# Fitting a helical minibinder to a DUF433 protein

How does a helix grip a surface that is only partly greasy? This site on a DUF433 domain-containing protein from the Terrabacteria group mixes leucines and alanines with tyrosines, a threonine and a histidine. A binder has to cover the nonpolar carbon without stranding polar groups away from water.

Target sequence: MAISPTMDALIEQNSKLRGGRPLIAGTGTTVRTIVGLYKLGLVPEEIAVQLPHLSLAQIYAGLTYYHLHVDAVEADILADAEAQLMAQASQTNDAR

Starting binder, 81 residues: SLRAAKANRRHRVLLLHFAKKFLEAVKAELRAAPLSDGERRQELRDLIAFVEKLIADIKSLIKEADREVEREKIREALGGN

Predicted complex (target, then binder):
Amino acid sequence: MAISPTMDALIEQNSKLRGGRPLIAGTGTTVRTIVGLYKLGLVPEEIAVQLPHLSLAQIYAGLTYYHLHVDAVEADILADAEAQLMAQASQTNDAR
Amino acid sequence: SLRAAKANRRHRVLLLHFAKKFLEAVKAELRAAPLSDGERRQELRDLIAFVEKLIADIKSLIKEADREVEREKIREALGGN
Repeated sequence: MAISPTMDALIEQNSKLRGGRPLIAGTGTTVRTIVGLYKLGLVPEEIAVQLPHLSLAQIYAGLTYYHLHVDAVEADILADAEAQLMAQASQTNDAR
Repeated sequence: SLRAAKANRRHRVLLLHFAKKFLEAVKAELRAAPLSDGERRQELRDLIAFVEKLIADIKSLIKEADREVEREKIREALGGN
């Protein structure tokens, strides 16, 4: 119920970006993006290579946030996966 | 139910794992931060304190989950009363 202010320094929600989805503070990178790479099998150090504007601490902050708020982040991941599959299906039809 | 209580406990243990890795990463940043950047170093020390509190809270949540699993084991042993 109550908002936890202790994560606000690292994880922000900006209603103007991605519908208020959680972002790494001071960046445009969503927690969803970090979790997506993690689920693809990248360890956090490899995620840092893919997202070089983030520190390892910021990556672990995002993964910790994910495990605190699994339902919300999983909903974002599912919506993104659905949109990507629809885009891939359109590209496949074009490519024949 | 026992199955639900066990799943909740496993989730809290996984949360603890990531919180501990988060703490390790923040401590590594503090070790790497220039001694001349006192503001950055203080921010990192504050963050360490926050993550240590979070870990303590998660450990308390795991203790609660342990008790719930035990309660559900007893309940199922008595025929699910």

All structures and outcomes here are computed, and none is measured. Every swap is in the binder, and each mutant is compared with the parent, the best design up to that point.

## Helix 1 beside the target's Y60

Binder F18 lies against target Y38, Y60, L63 and H67, with a backbone hydrogen bond to T64. What does F18H do?

Prediction: The modelled interaction gets weaker, and no reliable pose emerges. Histidine is probably too polar for this patch.

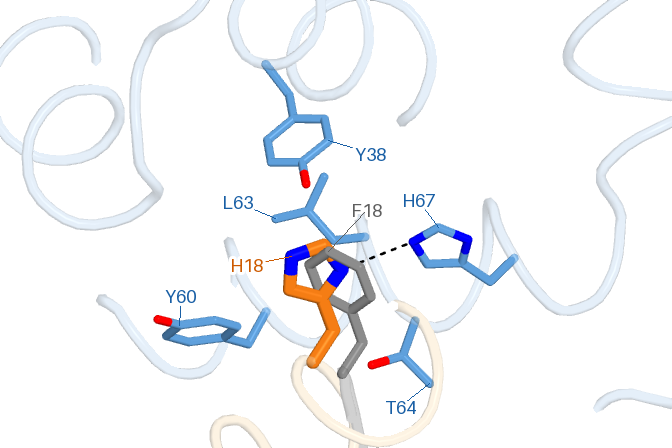
F18H beside target Y38, Y60, L63, T64 and H67, with the old side chain gray, the new one orange and target residues blue. Only one of the repeated predictions is pictured each time, with dashes for its possible hydrogen bonds; the text counts only contacts that most of the models share.

Binder K21 rests on target Y60, and binder A25 on target A57. What follows from K21M with A25F?

Prediction: The pair underperforms in silico. Its placement is uncertain, and neither swap can be blamed alone.

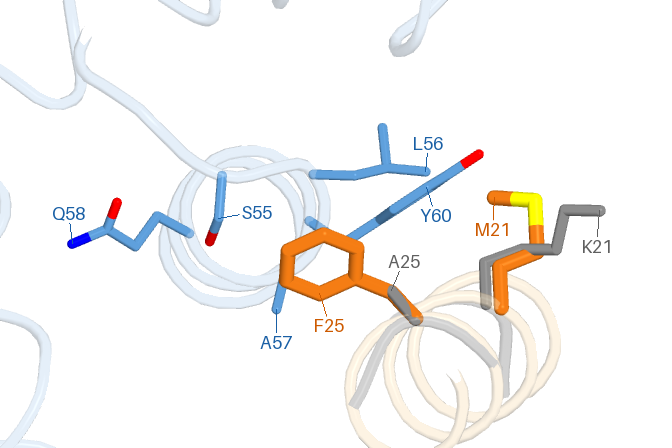
K21M and A25F, overlaid on the parent's pose, near target A57 and Y60.

What about A25Y alone, replacing the methyl that meets target A57?

Prediction: Binding is predicted to weaken, with no dependable pose. The helices probably approach too closely here to admit a ring.

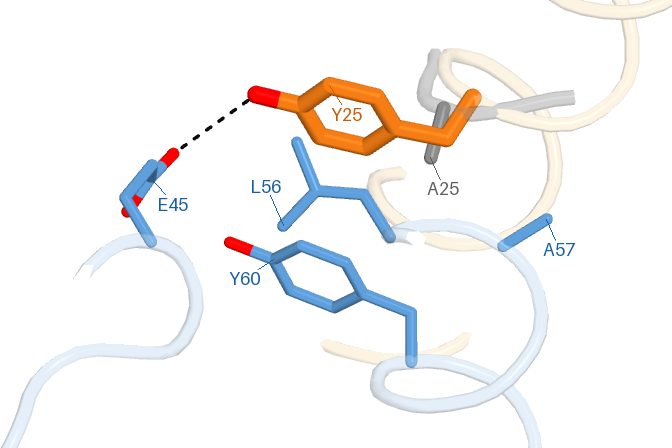
A25Y near target E45, L56, A57 and Y60.

Suppose K21R changes the contact with target Y60, while L47V, on helix 2, changes the one with target L10. What then?

Prediction: The modelled interaction is about the same, so the parent stays. Both new residues keep the old partners.

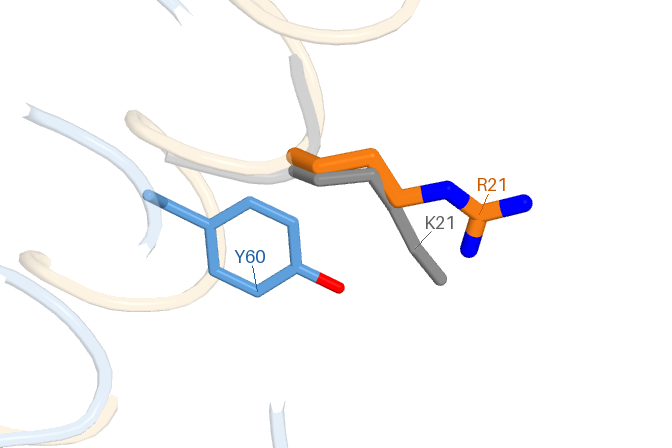
K21R beside target Y60.

How does K21V fare, putting a short, branched side chain where lysine meets target Y60?

Prediction: It underperforms badly in silico and cannot be placed with confidence. Lost reach, lost charge and valine's poor fit to helices could all contribute.

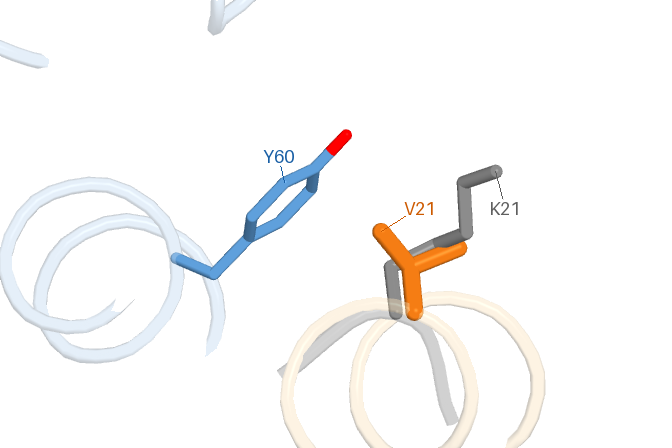
K21V, overlaid on the parent's pose, beside target Y60.

## Helix 1 beside the target's H67

Binder L14 leans on target H67. Does switching to its isomer, L14I, matter?

Prediction: The modelled interaction gets stronger, and L14I enters the parent. Isoleucine touches the same histidine, so the contacts leave the gain unexplained.

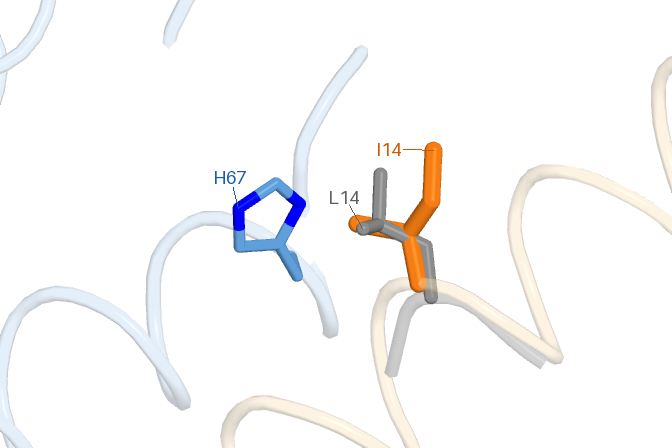
L14I beside target H67.

## Helix 2 and the target's N-terminal loop

Binder F50 covers target P5, T6 and M7. What happens with F50L?

Prediction: Computed binding hardly moves, and F50 stays. Leucine keeps only target T6, adding a backbone hydrogen bond there, while binder F22 trades target T64 for A57. The ring at 50 seems dispensable.

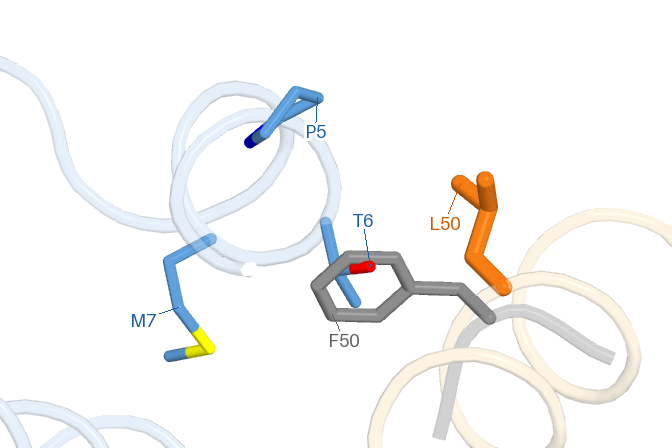
F50L with target P5, T6 and M7.

Binder L47 touches target L10. What does the bulkier L47W do?

Prediction: It ties with the parent in silico and is not kept. Tryptophan spreads over target T6, M7, A9 and L10, suggesting that extra coverage of this loop is worth little.

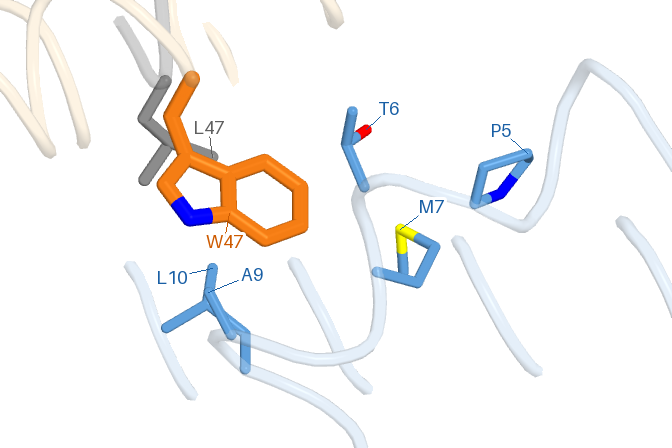
L47W with target P5, T6, M7, A9 and L10.

## Along the face of helix 1

Methionine is nearly as long as lysine, but uncharged. How does K21M alone affect the contact with target Y60?

Prediction: The swap is predicted to weaken binding. Methionine still reaches the tyrosine, so lysine's charged tip probably matters, which fits the valine and arginine results too.

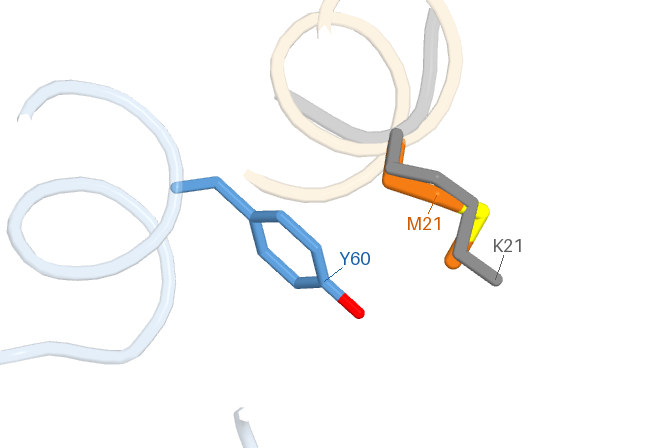
K21M beside target Y60.

Binder L15 sits against target H67 and L68. What comes of trimming it with L15A?

Prediction: The modelled interaction gets much stronger, and this mutant becomes the parent. Alanine keeps both partners as the binder shifts. Binder H11 gains a hydrogen bond to target H67. At target T64, binder A19 takes over backbone hydrogen bonding from F18, and F18 takes over packing from F22. Binder E29 leaves target A57. The smaller side chain probably lets the helix settle into a better seat.

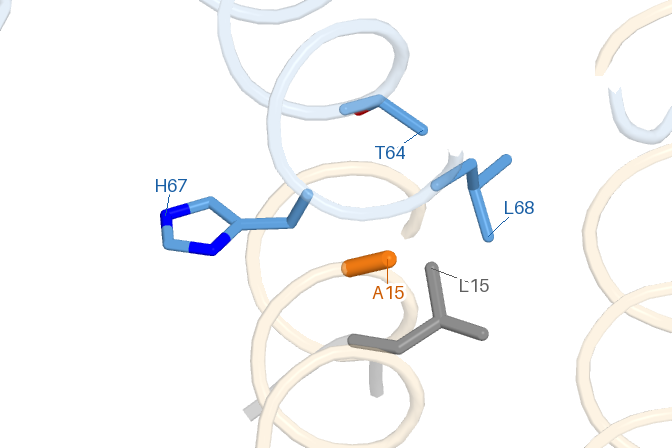
L15A with target T64, H67 and L68.

In this new pose, binder K21 still lies on target Y60. What does K21R do by itself?

Prediction: Expected binding is essentially unchanged, and lysine stays. Arginine keeps the packing, hydrogen bonds to target Y60 and forms a salt bridge with target E45. The cost of taking these groups from water may cancel the benefit.

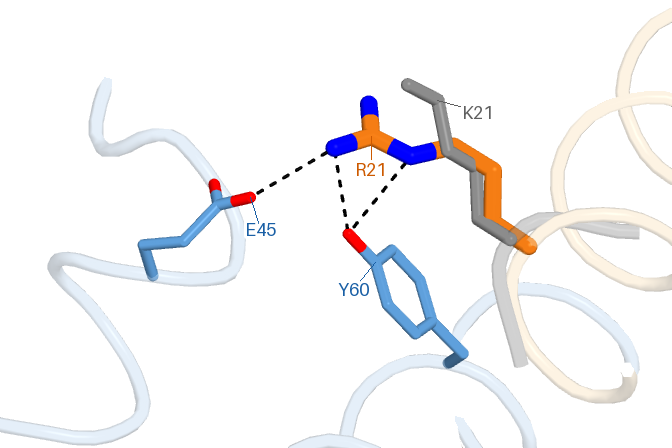
K21R with target E45 and Y60.

## Along helix 2

Binder D46 has no lasting contact with the target. Does D46W change anything?

Prediction: The mutant is level with the parent in silico and is set aside. Tryptophan only grazes target K16 and L17, probably burying too little to count.

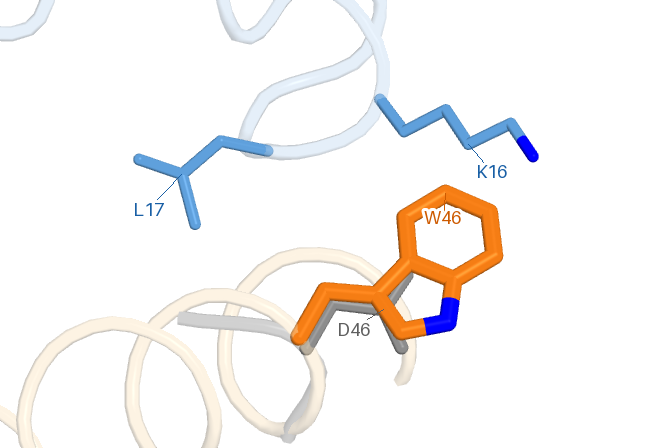
D46W near target K16 and L17, with the parent overlaid on the new pose.

And if D46R reverses the charge of that unengaged aspartate?

Prediction: Modelled binding holds steady, and D46 stays. The pose shifts, but arginine finds no stable partner, suggesting that this position lies outside the working interface.

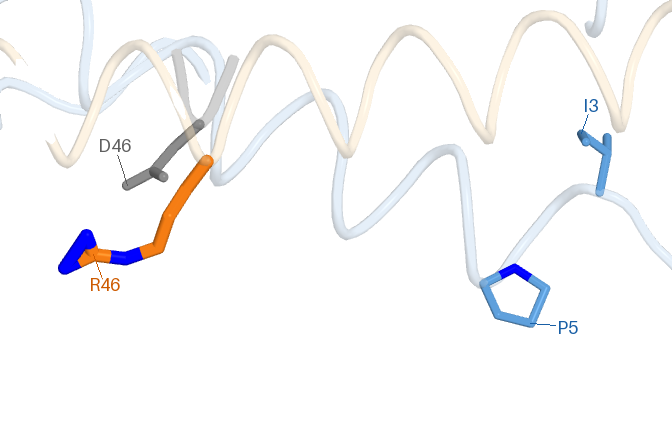
D46R with target I3 and P5.

Binder I58 meets target L68. How does I58Y fare?

Prediction: Binding is predicted to weaken sharply, leaving no trustworthy pose. Tyrosine may be too large for the space isoleucine fills.

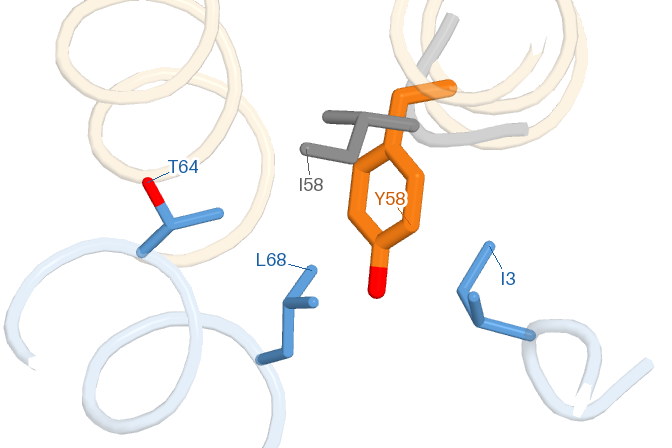
I58Y with target I3, T64 and L68.

## The centre of the interface and its flanks

Binder F18 now contacts target Y38, Y60, L63, T64 and H67, while binder F22 contacts target L23, A57, Y60 and A61. What do F18Y and F22L do together?

Prediction: The mutant outperforms the parent in silico, and both swaps carry forward. Y18 keeps the same neighbours, L22 retains target A57 and A61, and binder L47 regains target L10. A smaller residue at 22 may ease the fit, but neither swap is tested alone.

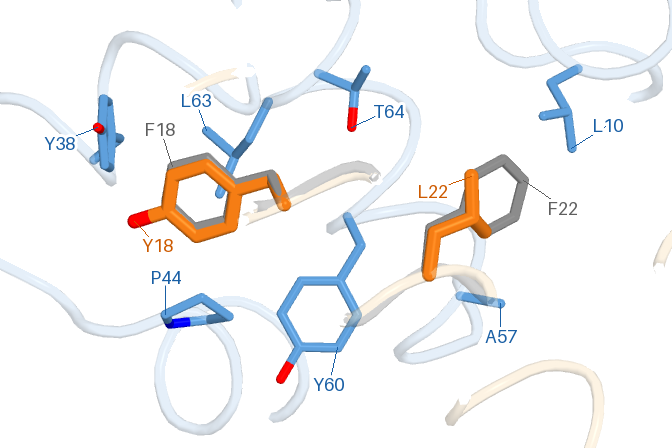
F18Y and F22L amid target L10, Y38, A57, Y60, L63 and T64.

Binder I14 touches target H67, and binder Y18 spans the patch from target Y38 to H67. What is the effect of I14K with Y18V?

Prediction: The modelled interaction is comparable, so the parent stands. K14 still meets target H67, while V18 keeps only target Y60, L63 and T64. Binder L22 picks up target Y60, and binder H11 lets go of target H67. A ring at 18 appears optional, at least alongside K14.

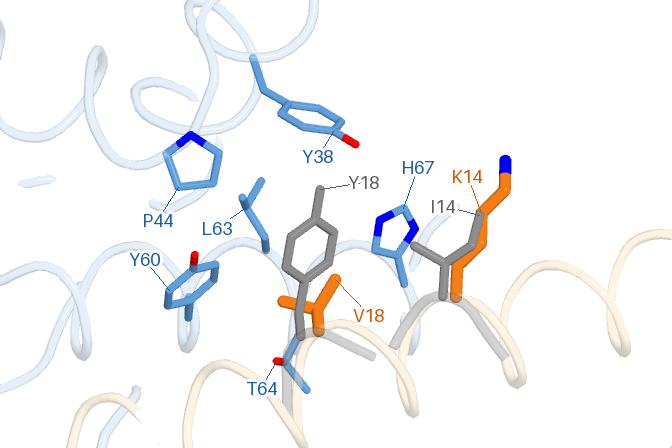
I14K and Y18V with target Y38, Y60, L63, T64 and H67.

Binder A15 nestles against target H67 and L68. What if A15T adds a hydroxyl and a methyl?

Prediction: The mutant underperforms in silico. Threonine hydrogen bonds to the backbone of both partners, and binder Y18 gains a backbone hydrogen bond to target T64. Yet binder H11 loses target H67, and binder I58 loses target L68. Even modest bulk at 15 seems to displace neighbouring contacts.

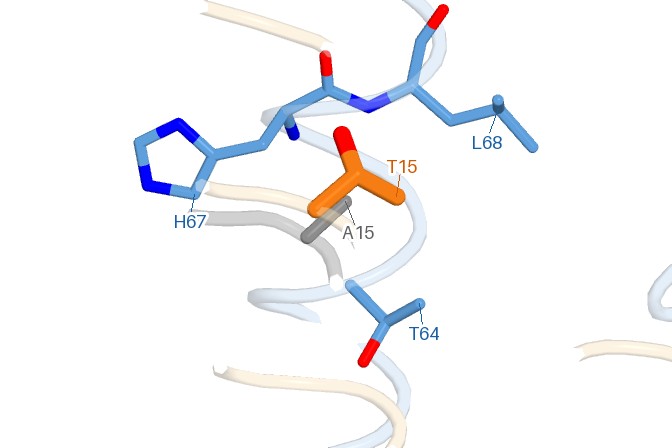
A15T with target T64, H67 and L68.

Binder Y18 occupies the patch around target Y60 and L63, whereas binder S60 has no regular partner. Where do Y18F and S60L lead?

Prediction: Computed binding stays about level, and neither swap is kept. F18 holds the same contacts, and binder L60 reaches target I3. The hydroxyl at 18 probably adds little, unless the swaps offset each other.

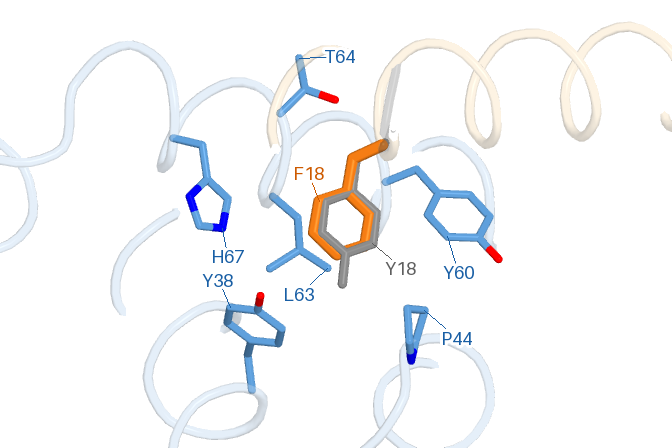
Y18F with target Y38, Y60, L63, T64 and H67.

Binder A15 touches target H67 and L68, and binder L54 touches target M7. What results from A15Y with L54S?

Prediction: The modelled interaction gets much weaker. Y15 lies on target T64 and L68, S54 only brushes target P5 and M7, and binder L22 reaches target M7. Binder Y18 and A19 lose their hold on target T64, as binder F50 does on target A9. Crowding at 15 and lost nonpolar packing at 54 are both plausible causes.

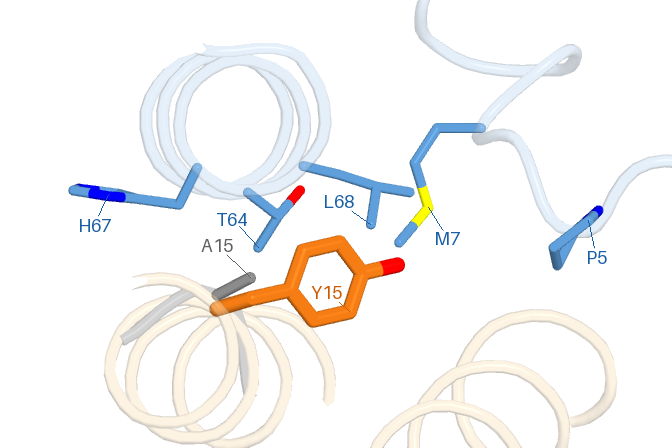
A15Y with target P5, M7, T64, H67 and L68.

## What this surface wants

The best design carries L14I, L15A, F18Y and F22L, and is predicted to bind far more strongly than the start.

Its sequence: SLRAAKANRRHRVIALHYAKKLLEAVKAELRAAPLSDGERRQELRDLIAFVEKLIADIKSLIKEADREVEREKIREALGGN

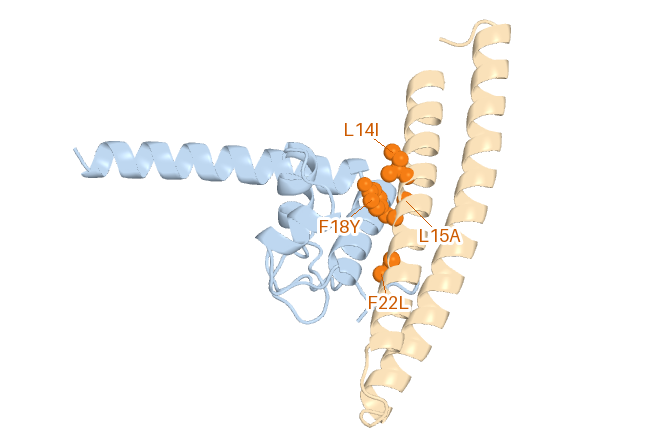
The final complex, with the target pale blue, the binder pale orange and side chains that differ from the start as orange spheres.

The predictions favor a closely seated helix 1. Binder H11, I14 and A15 gather around target H67, the backbone of binder A19 bonds to target T64, and binder positions 18 to 25 cover the area around target Y60. They favor isoleucine over leucine at 14, alanine at 15 and 25, a largely nonpolar residue at 18 (tyrosine paired with leucine at 22 does well), and a long, positive side chain at 21. Helix 2 adds nonpolar support through L47, F50, L54 and I58.

They disfavor bulk at binder positions 15 and 25, histidine at 18, methionine or valine at 21, and tyrosine at 58. Extra contacts from 46 or 47 bring no predicted gain, so on this surface a close fit appears to matter more than wider coverage.